# Reading a nanobody interface through its substitutions

The target is a DUF2867 domain-containing protein from Gammaproteobacteria.

Target sequence: MTLPSQSGIHSLSKDAYFFDSYSTTIPYRNQSALDVYFVLVKETPSWVNRLMALRNQIVSYLGLKNLGHMADIDVHKPSTAYQVGDKVGIFSIYAVSHQEIILEDRDKHLDVRVSFFVEPDGETATVHASTVVQVKNWLGKLYMFFVAPVHKVIVPTSLKKLQYAENQR

Starting nanobody, numbered sequentially along the chain: EVQLVESGGGVVQPGGSLRLSCAASGFTLSNYFNYWYRQAAGIERELIASIIPHGVANYVDSVKGRFTISRDNSENTMYLQMNSLRAEDTGLYYCATDLRTKYDSRPVWGQGTLVTVSS

Here is the predicted structure of the unmutated complex.
């Protein structure tokens, strides 16, 4: 398993504690990576939101920050108005282009970076969802031990939901 | 009003080095994804290196360990240090920046600077 070589976070996987990448194919209508991310967040299943609520409750005891809700997005702000450092749901923008959005969440135990990279091929595009985690201490390792199996279910499921939603447009 | 200008190309022997520059005007280079592409005669442009706003660099395998992309934010200029040059590195080198618009996904390109590696 490797990250897409053209992704801006590809080199970060060398020293990562955890990394993965999943992909799906969607119809391409010149949508940006951030547009794709907004659809993905909108289609987030309710069970994922409930897991995030449980996570937030537990992490208050461990000194990790409450991330809020994944759908906490300003629907009136156009995708082209987002810049590095802006919040998008539970993440902040680490880097952004038309084809790739890199999101991050950093705290004292670990750094998470997530990339959505849209790779057009004519009338379709491959959407790559890649994750790189760098841990800072043993609590970060412990958190990842429990979260990684759930993450490996959530990301492919979300990409299937994204693909379904994009096919209906 | 927005512009990228490459410089630093020339003729060099195999094993030699060159440093290419890409000066940006009309926008702040460090806010965007920046790229170096090259084009050899008769083939399409190929991406060879990229650098994102936080300075993380990525390279294709054919140039890893030989080329280094960097950026000087105070000069609004990007660089490509090319070492251990080979004949197959000959071509036009372009810089590009994805300025990101919802309605136009094409990058801004420079004019290109020629690199010739020959004995």

All structures and outcomes here are computed predictions, and none has been confirmed by experiment.

## Step 1: P53W

Binder P53, in CDR2, rests against A95 on a target strand. What happens when tryptophan takes its place?

Result: The variant ranks far lower, so the starting design remains the reference, the best design so far. No reliable bound arrangement emerges, possibly because the bulky indole cannot fit where the compact proline sits.

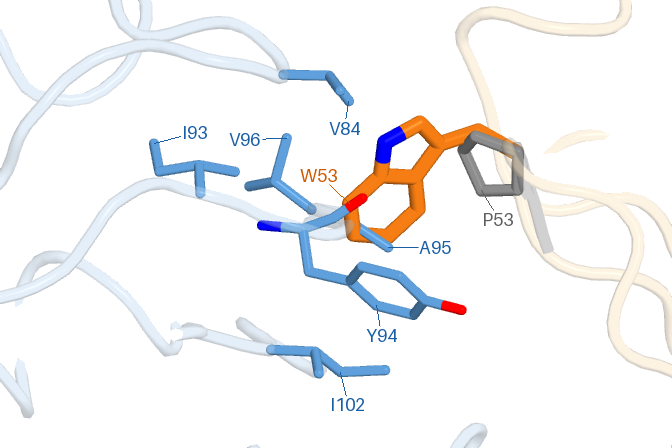
P53W laid onto the reference pose near target Y94, A95 and V96, with the old side chain gray, the new one orange and target residues blue. Dashes in these pictures mark polar contacts in a single prediction; the text follows the consensus of the predictions, so the two can differ.

## Step 2: F33T + N58T

Binder F33, in CDR1, lies against target A95, V96, S97, E100 and I102, while binder N58, in CDR2, hydrogen-bonds to target G8 and S11. Can threonine serve at both positions?

Result: The pair is predicted to be severely damaging and is dropped. The nanobody cannot be placed with confidence. Threonine offers neither phenylalanine's broad surface nor asparagine's reach, but this step cannot separate the two effects.

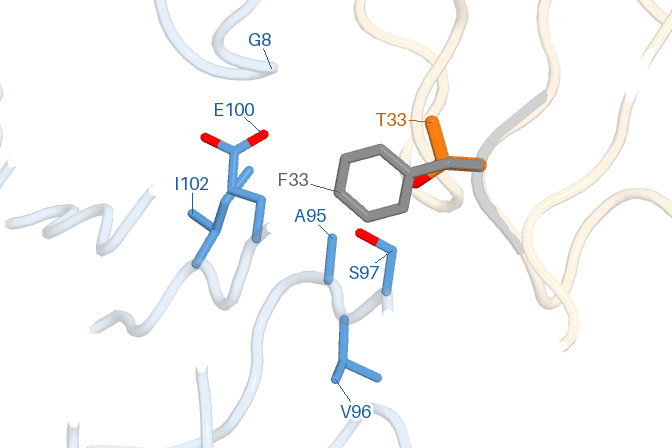
F33T laid onto the reference pose near target A95, V96, S97, E100 and I102.

## Step 3: H54N + V56A

In CDR2, binder H54 leans on target Y94 and hydrogen-bonds to its backbone, and binder V56 touches target L12. How do the smaller asparagine and alanine fare?

Result: The predicted effect is strongly negative, and the reference stands. The binding geometry becomes uncertain. Reduced packing against the target is a plausible cause, though either substitution could be responsible.

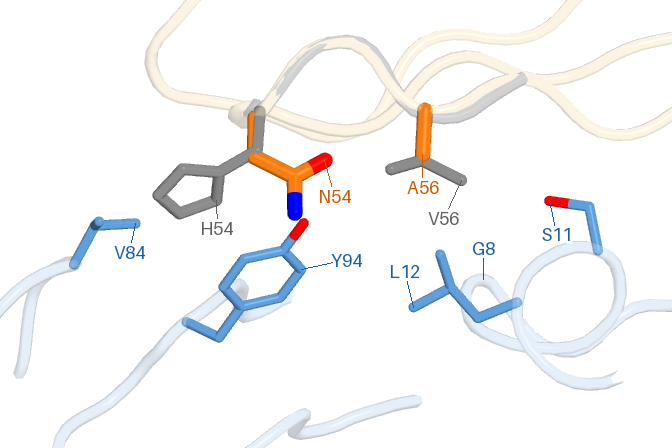
H54N + V56A laid onto the reference pose near target L12, V84 and Y94.

## Step 4: T101N

Binder T101, in CDR3, only grazes target T80. Does an asparagine matter at so peripheral a position?

Result: T101N is expected to help and becomes part of the reference. The asparagine just brushes target H98, while neighboring binder R100 stops packing against target T80 and H98. These contacts do not explain the gain; asparagine may simply suit the loop's shape better.

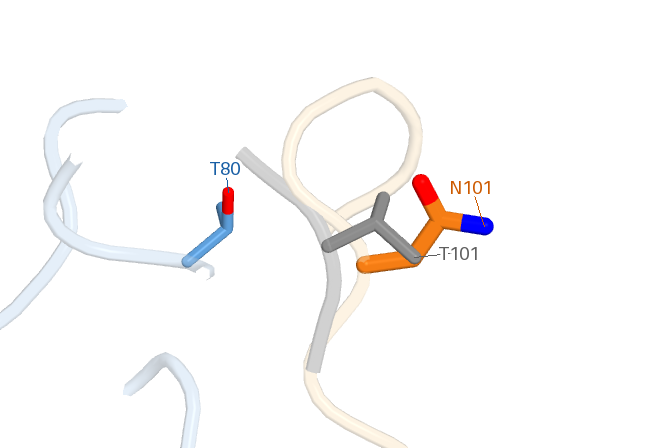
T101N beside target T80.

## Step 5: K102R

Binder K102, also in CDR3, sits against target T80. What comes of carrying its positive charge on an arginine?

Result: The substitution is predicted to be neutral, so the reference keeps lysine. Arginine touches the same target residue, which suggests that either long, basic side chain serves in this setting.

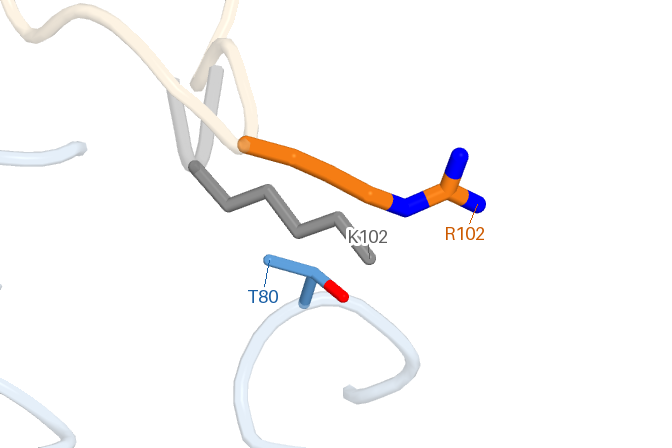
K102R beside target T80.

## Step 6: V56P

Binder V56 makes a hydrophobic contact with L12 on a target helix. Can proline, nonpolar and similar in size, do the same job?

Result: V56P is expected to hurt badly and is set aside. The prediction settles on no clear complex. Proline restricts the backbone and lacks an amide hydrogen, so it may distort CDR2.

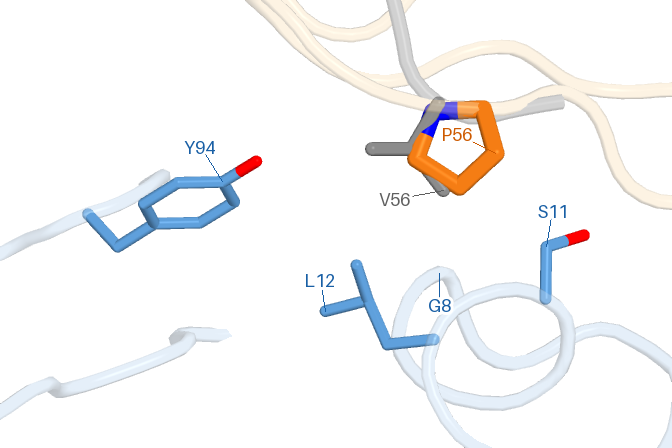
V56P near target G8, S11, L12 and Y94.

## Step 7: N58Y

In the reference, binder N58 hydrogen-bonds to the backbone of target G8, H10 and S11, and to the S11 side chain. How does this site respond to tyrosine?

Result: This variant ranks far lower, and asparagine stays. No dependable docking geometry is found. A small amide can donate and accept hydrogen bonds close to the target backbone, whereas tyrosine probably holds its hydroxyl too far out.

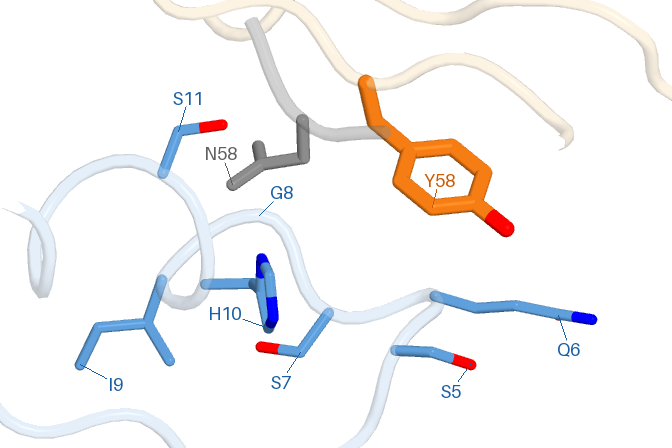
N58Y beside the target stretch from S5 to S11.

## Step 8: R100Y

Binder R100, in CDR3, hydrogen-bonds to the backbone of target T80 and Y82 and lies against target V96 and S97. What does tyrosine do here?

Result: R100Y is predicted to be advantageous and joins T101N in the reference. The tyrosine hydrogen-bonds to the backbone of target S79 and contacts S79, T80, V96, S97 and H98. Elsewhere, binder D98 and S105 lose hydrogen bonds to target S97 and N30, respectively, and binder K102 leaves target T80. A rigid ring with a polar tip may fill this site well enough to outweigh those losses.

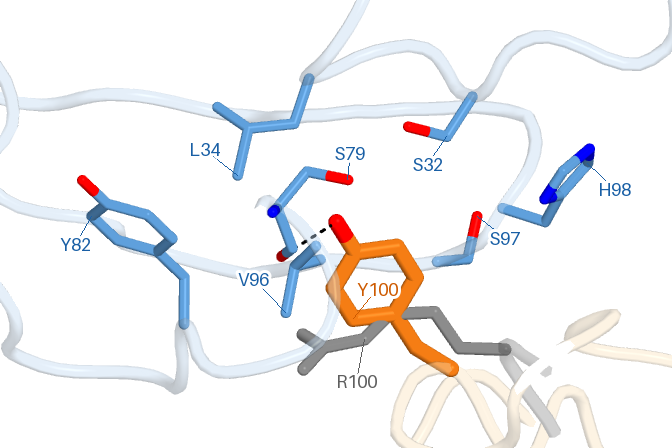
R100Y among target S79, Y82, V96, S97 and H98.

## Step 9: I52L

Binder I52, in CDR2, touches target G8 and Y94. Is its isomer leucine interchangeable with it?

Result: The predicted effect is large and negative, so isoleucine is retained. Leucine keeps target G8 but trades Y94 for A95. Binder P53 loses target A95, and binder Y100 loses its packing against target S79 and T80, although binder R106 now reaches target H98. Moving the side chain's branch point seems to shift how the nanobody sits.

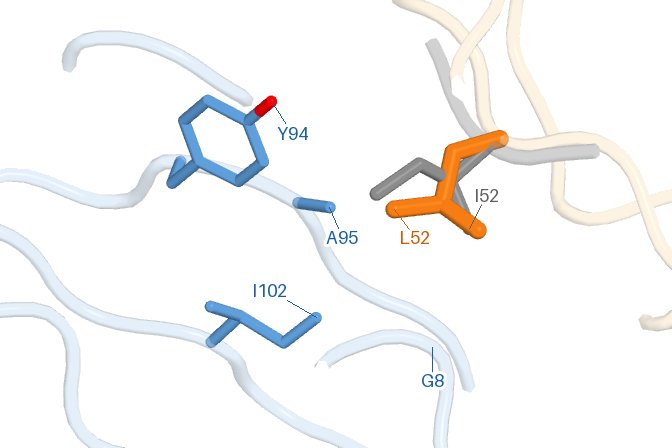
I52L near target G8, Y94, A95 and I102.

## Step 10: D98S

Binder D98, in CDR3, contacts target S97 and hydrogen-bonds to the backbone of target H98. Can a serine hydroxyl stand in for the carboxylate?

Result: D98S is predicted to be highly deleterious and is not kept. The nanobody's position on the target is left unresolved. Serine is shorter and uncharged, and probably makes a poorer partner for the backbone amide.

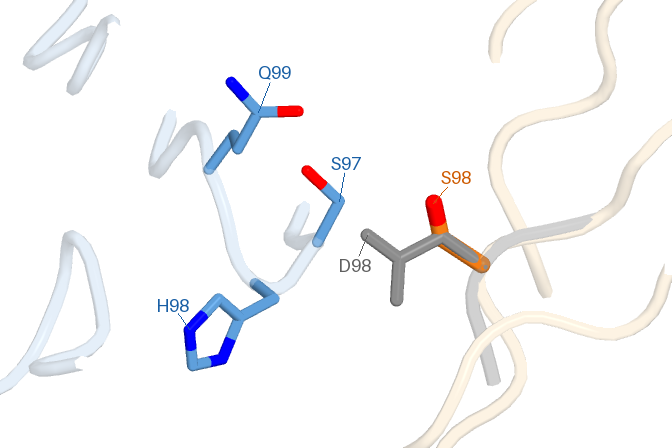
D98S laid onto the reference pose near target S97, H98 and Q99.

## Step 11: N58T

Binder N58 hydrogen-bonds to target G8, H10 and S11. What does threonine do here when binder F33 is left in place?

Result: On its own, N58T ranks far lower, leaving the reference unchanged. No convincing complex forms in the prediction. With both tyrosine and threonine disfavored, the site appears to need the amide's particular geometry. This substitution could account for step 2, so the cost of F33T remains unknown.

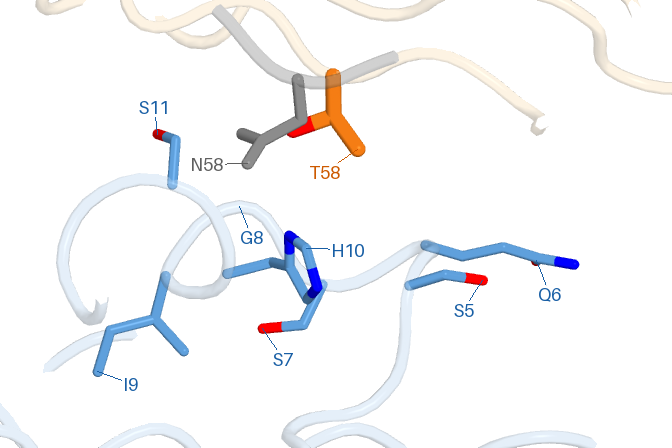
N58T near target G8, H10 and S11.

## Step 12: A57T + K102R

Binder A57, in CDR2, hydrogen-bonds through its backbone to target S11, while binder K102 now has no lasting target contact. What follows from changing them together to threonine and arginine?

Result: The pair is predicted to be beneficial, and both substitutions enter the reference. Binder T57 keeps the backbone bond, and R102 finds no steady partner. Binder Y100 moves its hydrogen bond from the backbone of target S79 to that of Y82 and stops packing against S79 and T80.

Neither new side chain gains a contact, so the effect may be indirect. The neutral K102R of step 5 points toward A57T, but the reference was different then, and the credit stays with the pair.

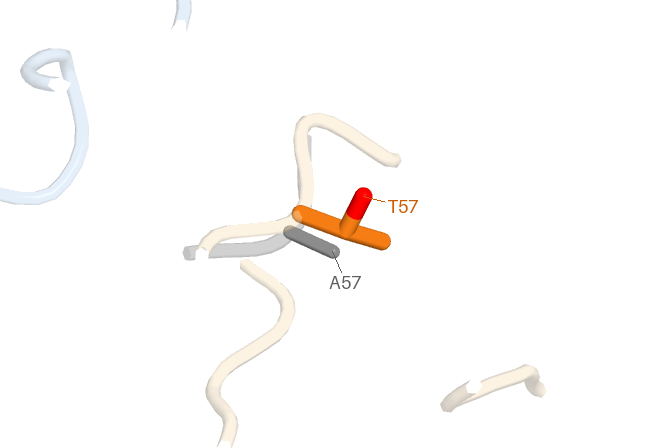
A57T, with no target residue close enough to be drawn.

## Step 13: V56N

Binder V56 now nestles against target L12 and Y94. How does a polar asparagine compare?

Result: V56N is expected to hurt, and valine stays. Asparagine hydrogen-bonds to target Y94 but gives up the hydrophobic packing. Binder T57 loses its bond to target S11, and binder N58 exchanges its bonds to the backbone of target G8 and S11 for bonding to that of S7. Valine's nonpolar fit may therefore keep its neighbors aligned.

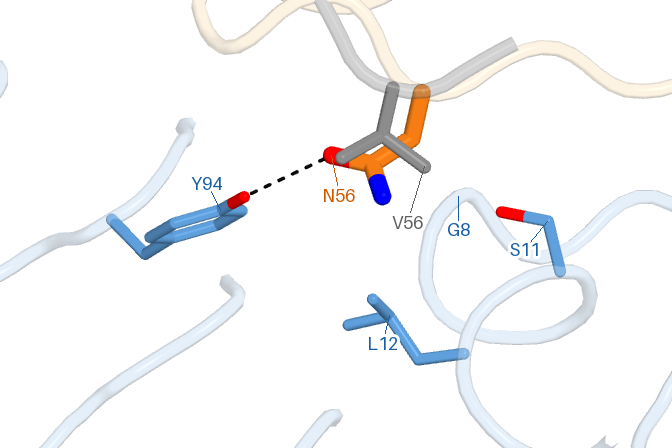
V56N near target G8, S11, L12 and Y94.

## Step 14: Y100R

Binder Y100 hydrogen-bonds to the backbone of target Y82 and covers target V96 and S97. With A57T + K102R in place, what happens if arginine returns?

Result: The reversal ranks far lower, so tyrosine remains. Arginine bonds to the backbone of target S79, T80 and Y82 and touches T80, V96 and S97, while binder S105 gains contact with target H98. These added contacts do not explain the drop. In line with step 8, immobilizing and partly burying a flexible, charged side chain may cost more than its hydrogen bonds repay.

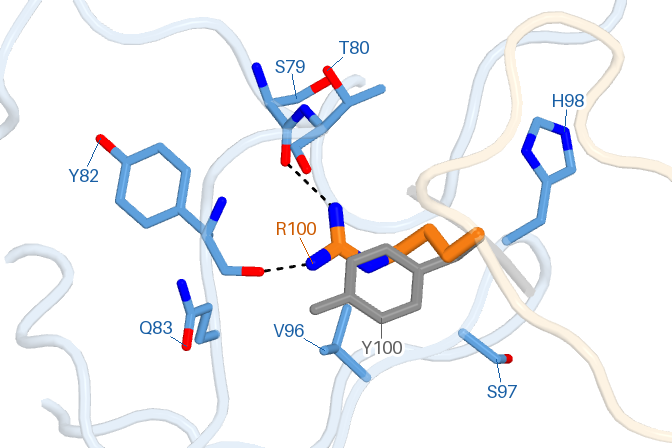
Y100R among target S79, T80, Y82, V96 and S97.

## Step 15: H54L

Binder H54 both presses against target Y94 and hydrogen-bonds to its backbone. Is leucine, similar in bulk but nonpolar, a workable replacement?

Result: H54L is predicted to be very damaging and is discarded. No trustworthy placement is obtained. Leucine's side chain cannot form the hydrogen bond, which is a likely reason.

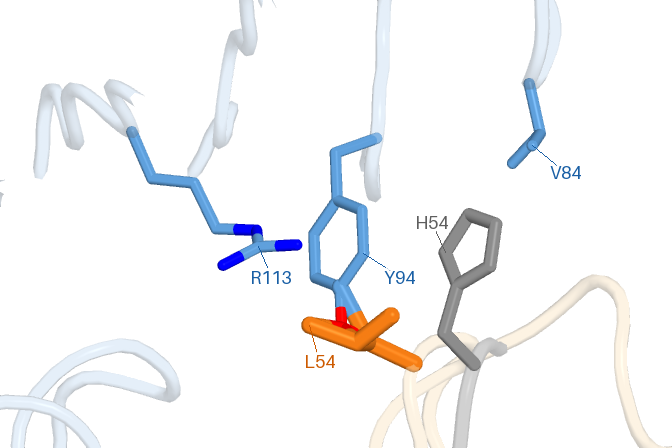
H54L near target V84, Y94 and R113.

## Step 16: H54V

The reference still has binder H54 against target Y94. Does the smaller, beta-branched valine behave differently from leucine?

Result: Valine also ranks far below the reference, which keeps histidine. The bound arrangement is again uncertain. Both aliphatic substitutions, like the asparagine paired with V56A in step 3, are consistent with a need for a flat ring that can also hydrogen-bond.

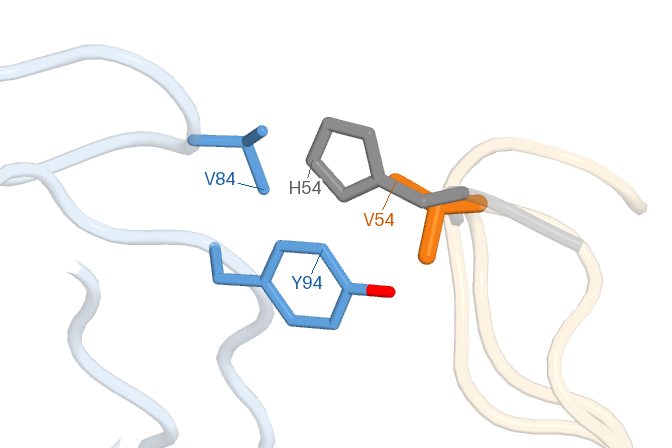
H54V near target V84 and Y94.

## Step 17: D98N

Binder D98 touches target S97 and H98 and bonds to the H98 backbone. What happens when asparagine preserves the shape but removes the charge?

Result: A strongly negative effect is predicted, and aspartate stays. The nanobody takes up no well-defined position. Taken with D98S, this suggests that the carboxylate itself matters, perhaps as a strong hydrogen-bond acceptor.

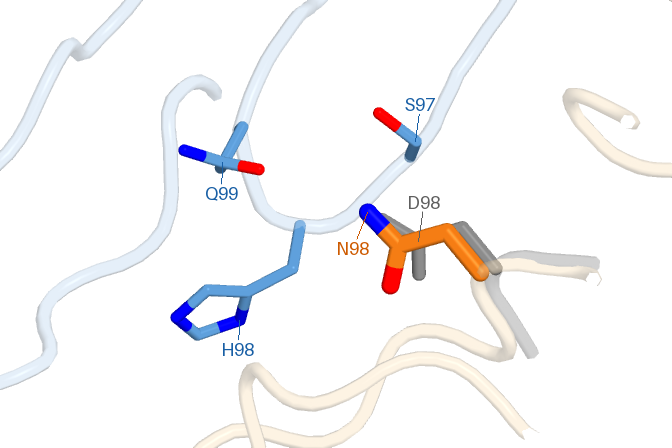
D98N near target S97, H98 and Q99.

## What this target wants from a binder

The best design carries A57T + R100Y + T101N + K102R. It ranks far higher than the start, although its predicted interface is only moderately confident.

Final sequence: EVQLVESGGGVVQPGGSLRLSCAASGFTLSNYFNYWYRQAAGIERELIASIIPHGVTNYVDSVKGRFTISRDNSENTMYLQMNSLRAEDTGLYYCATDLYNRYDSRPVWGQGTLVTVSS

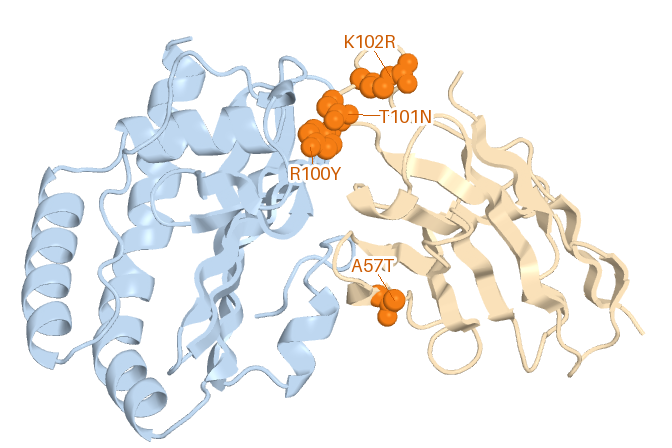
The whole final complex, with the target pale blue, the binder pale orange and the side chains that differ from the start as orange spheres.

The predictions favor a CDR2 closely fitted to target G8, S11, L12, Y94 and A95. On the binder, that means beta-branched I52, compact P53, the hydrogen-bonding ring of H54, hydrophobic V56 and the amide of N58. Binder F33 covers the target patch around A95 and I102, and framework L47 touches target Q6, though neither is tested alone.

In CDR3, the predictions favor a carboxylate at binder position 98, facing the backbone of target H98, and tyrosine over arginine at position 100, against target V96 and S97. Binder N101 and the pair T57 and R102 are also preferred, although their side chains make little or no target contact.

The substitutions predicted to be worth avoiding in the binder are a bulky ring at 53 or 58, aliphatic side chains at 54, proline or a polar amide at 56, and loss of the charge at 98. Even the conservative-looking I52L, N58T and D98N are expected to be costly, so the predictions favor preserving exact shape and chemistry at these positions.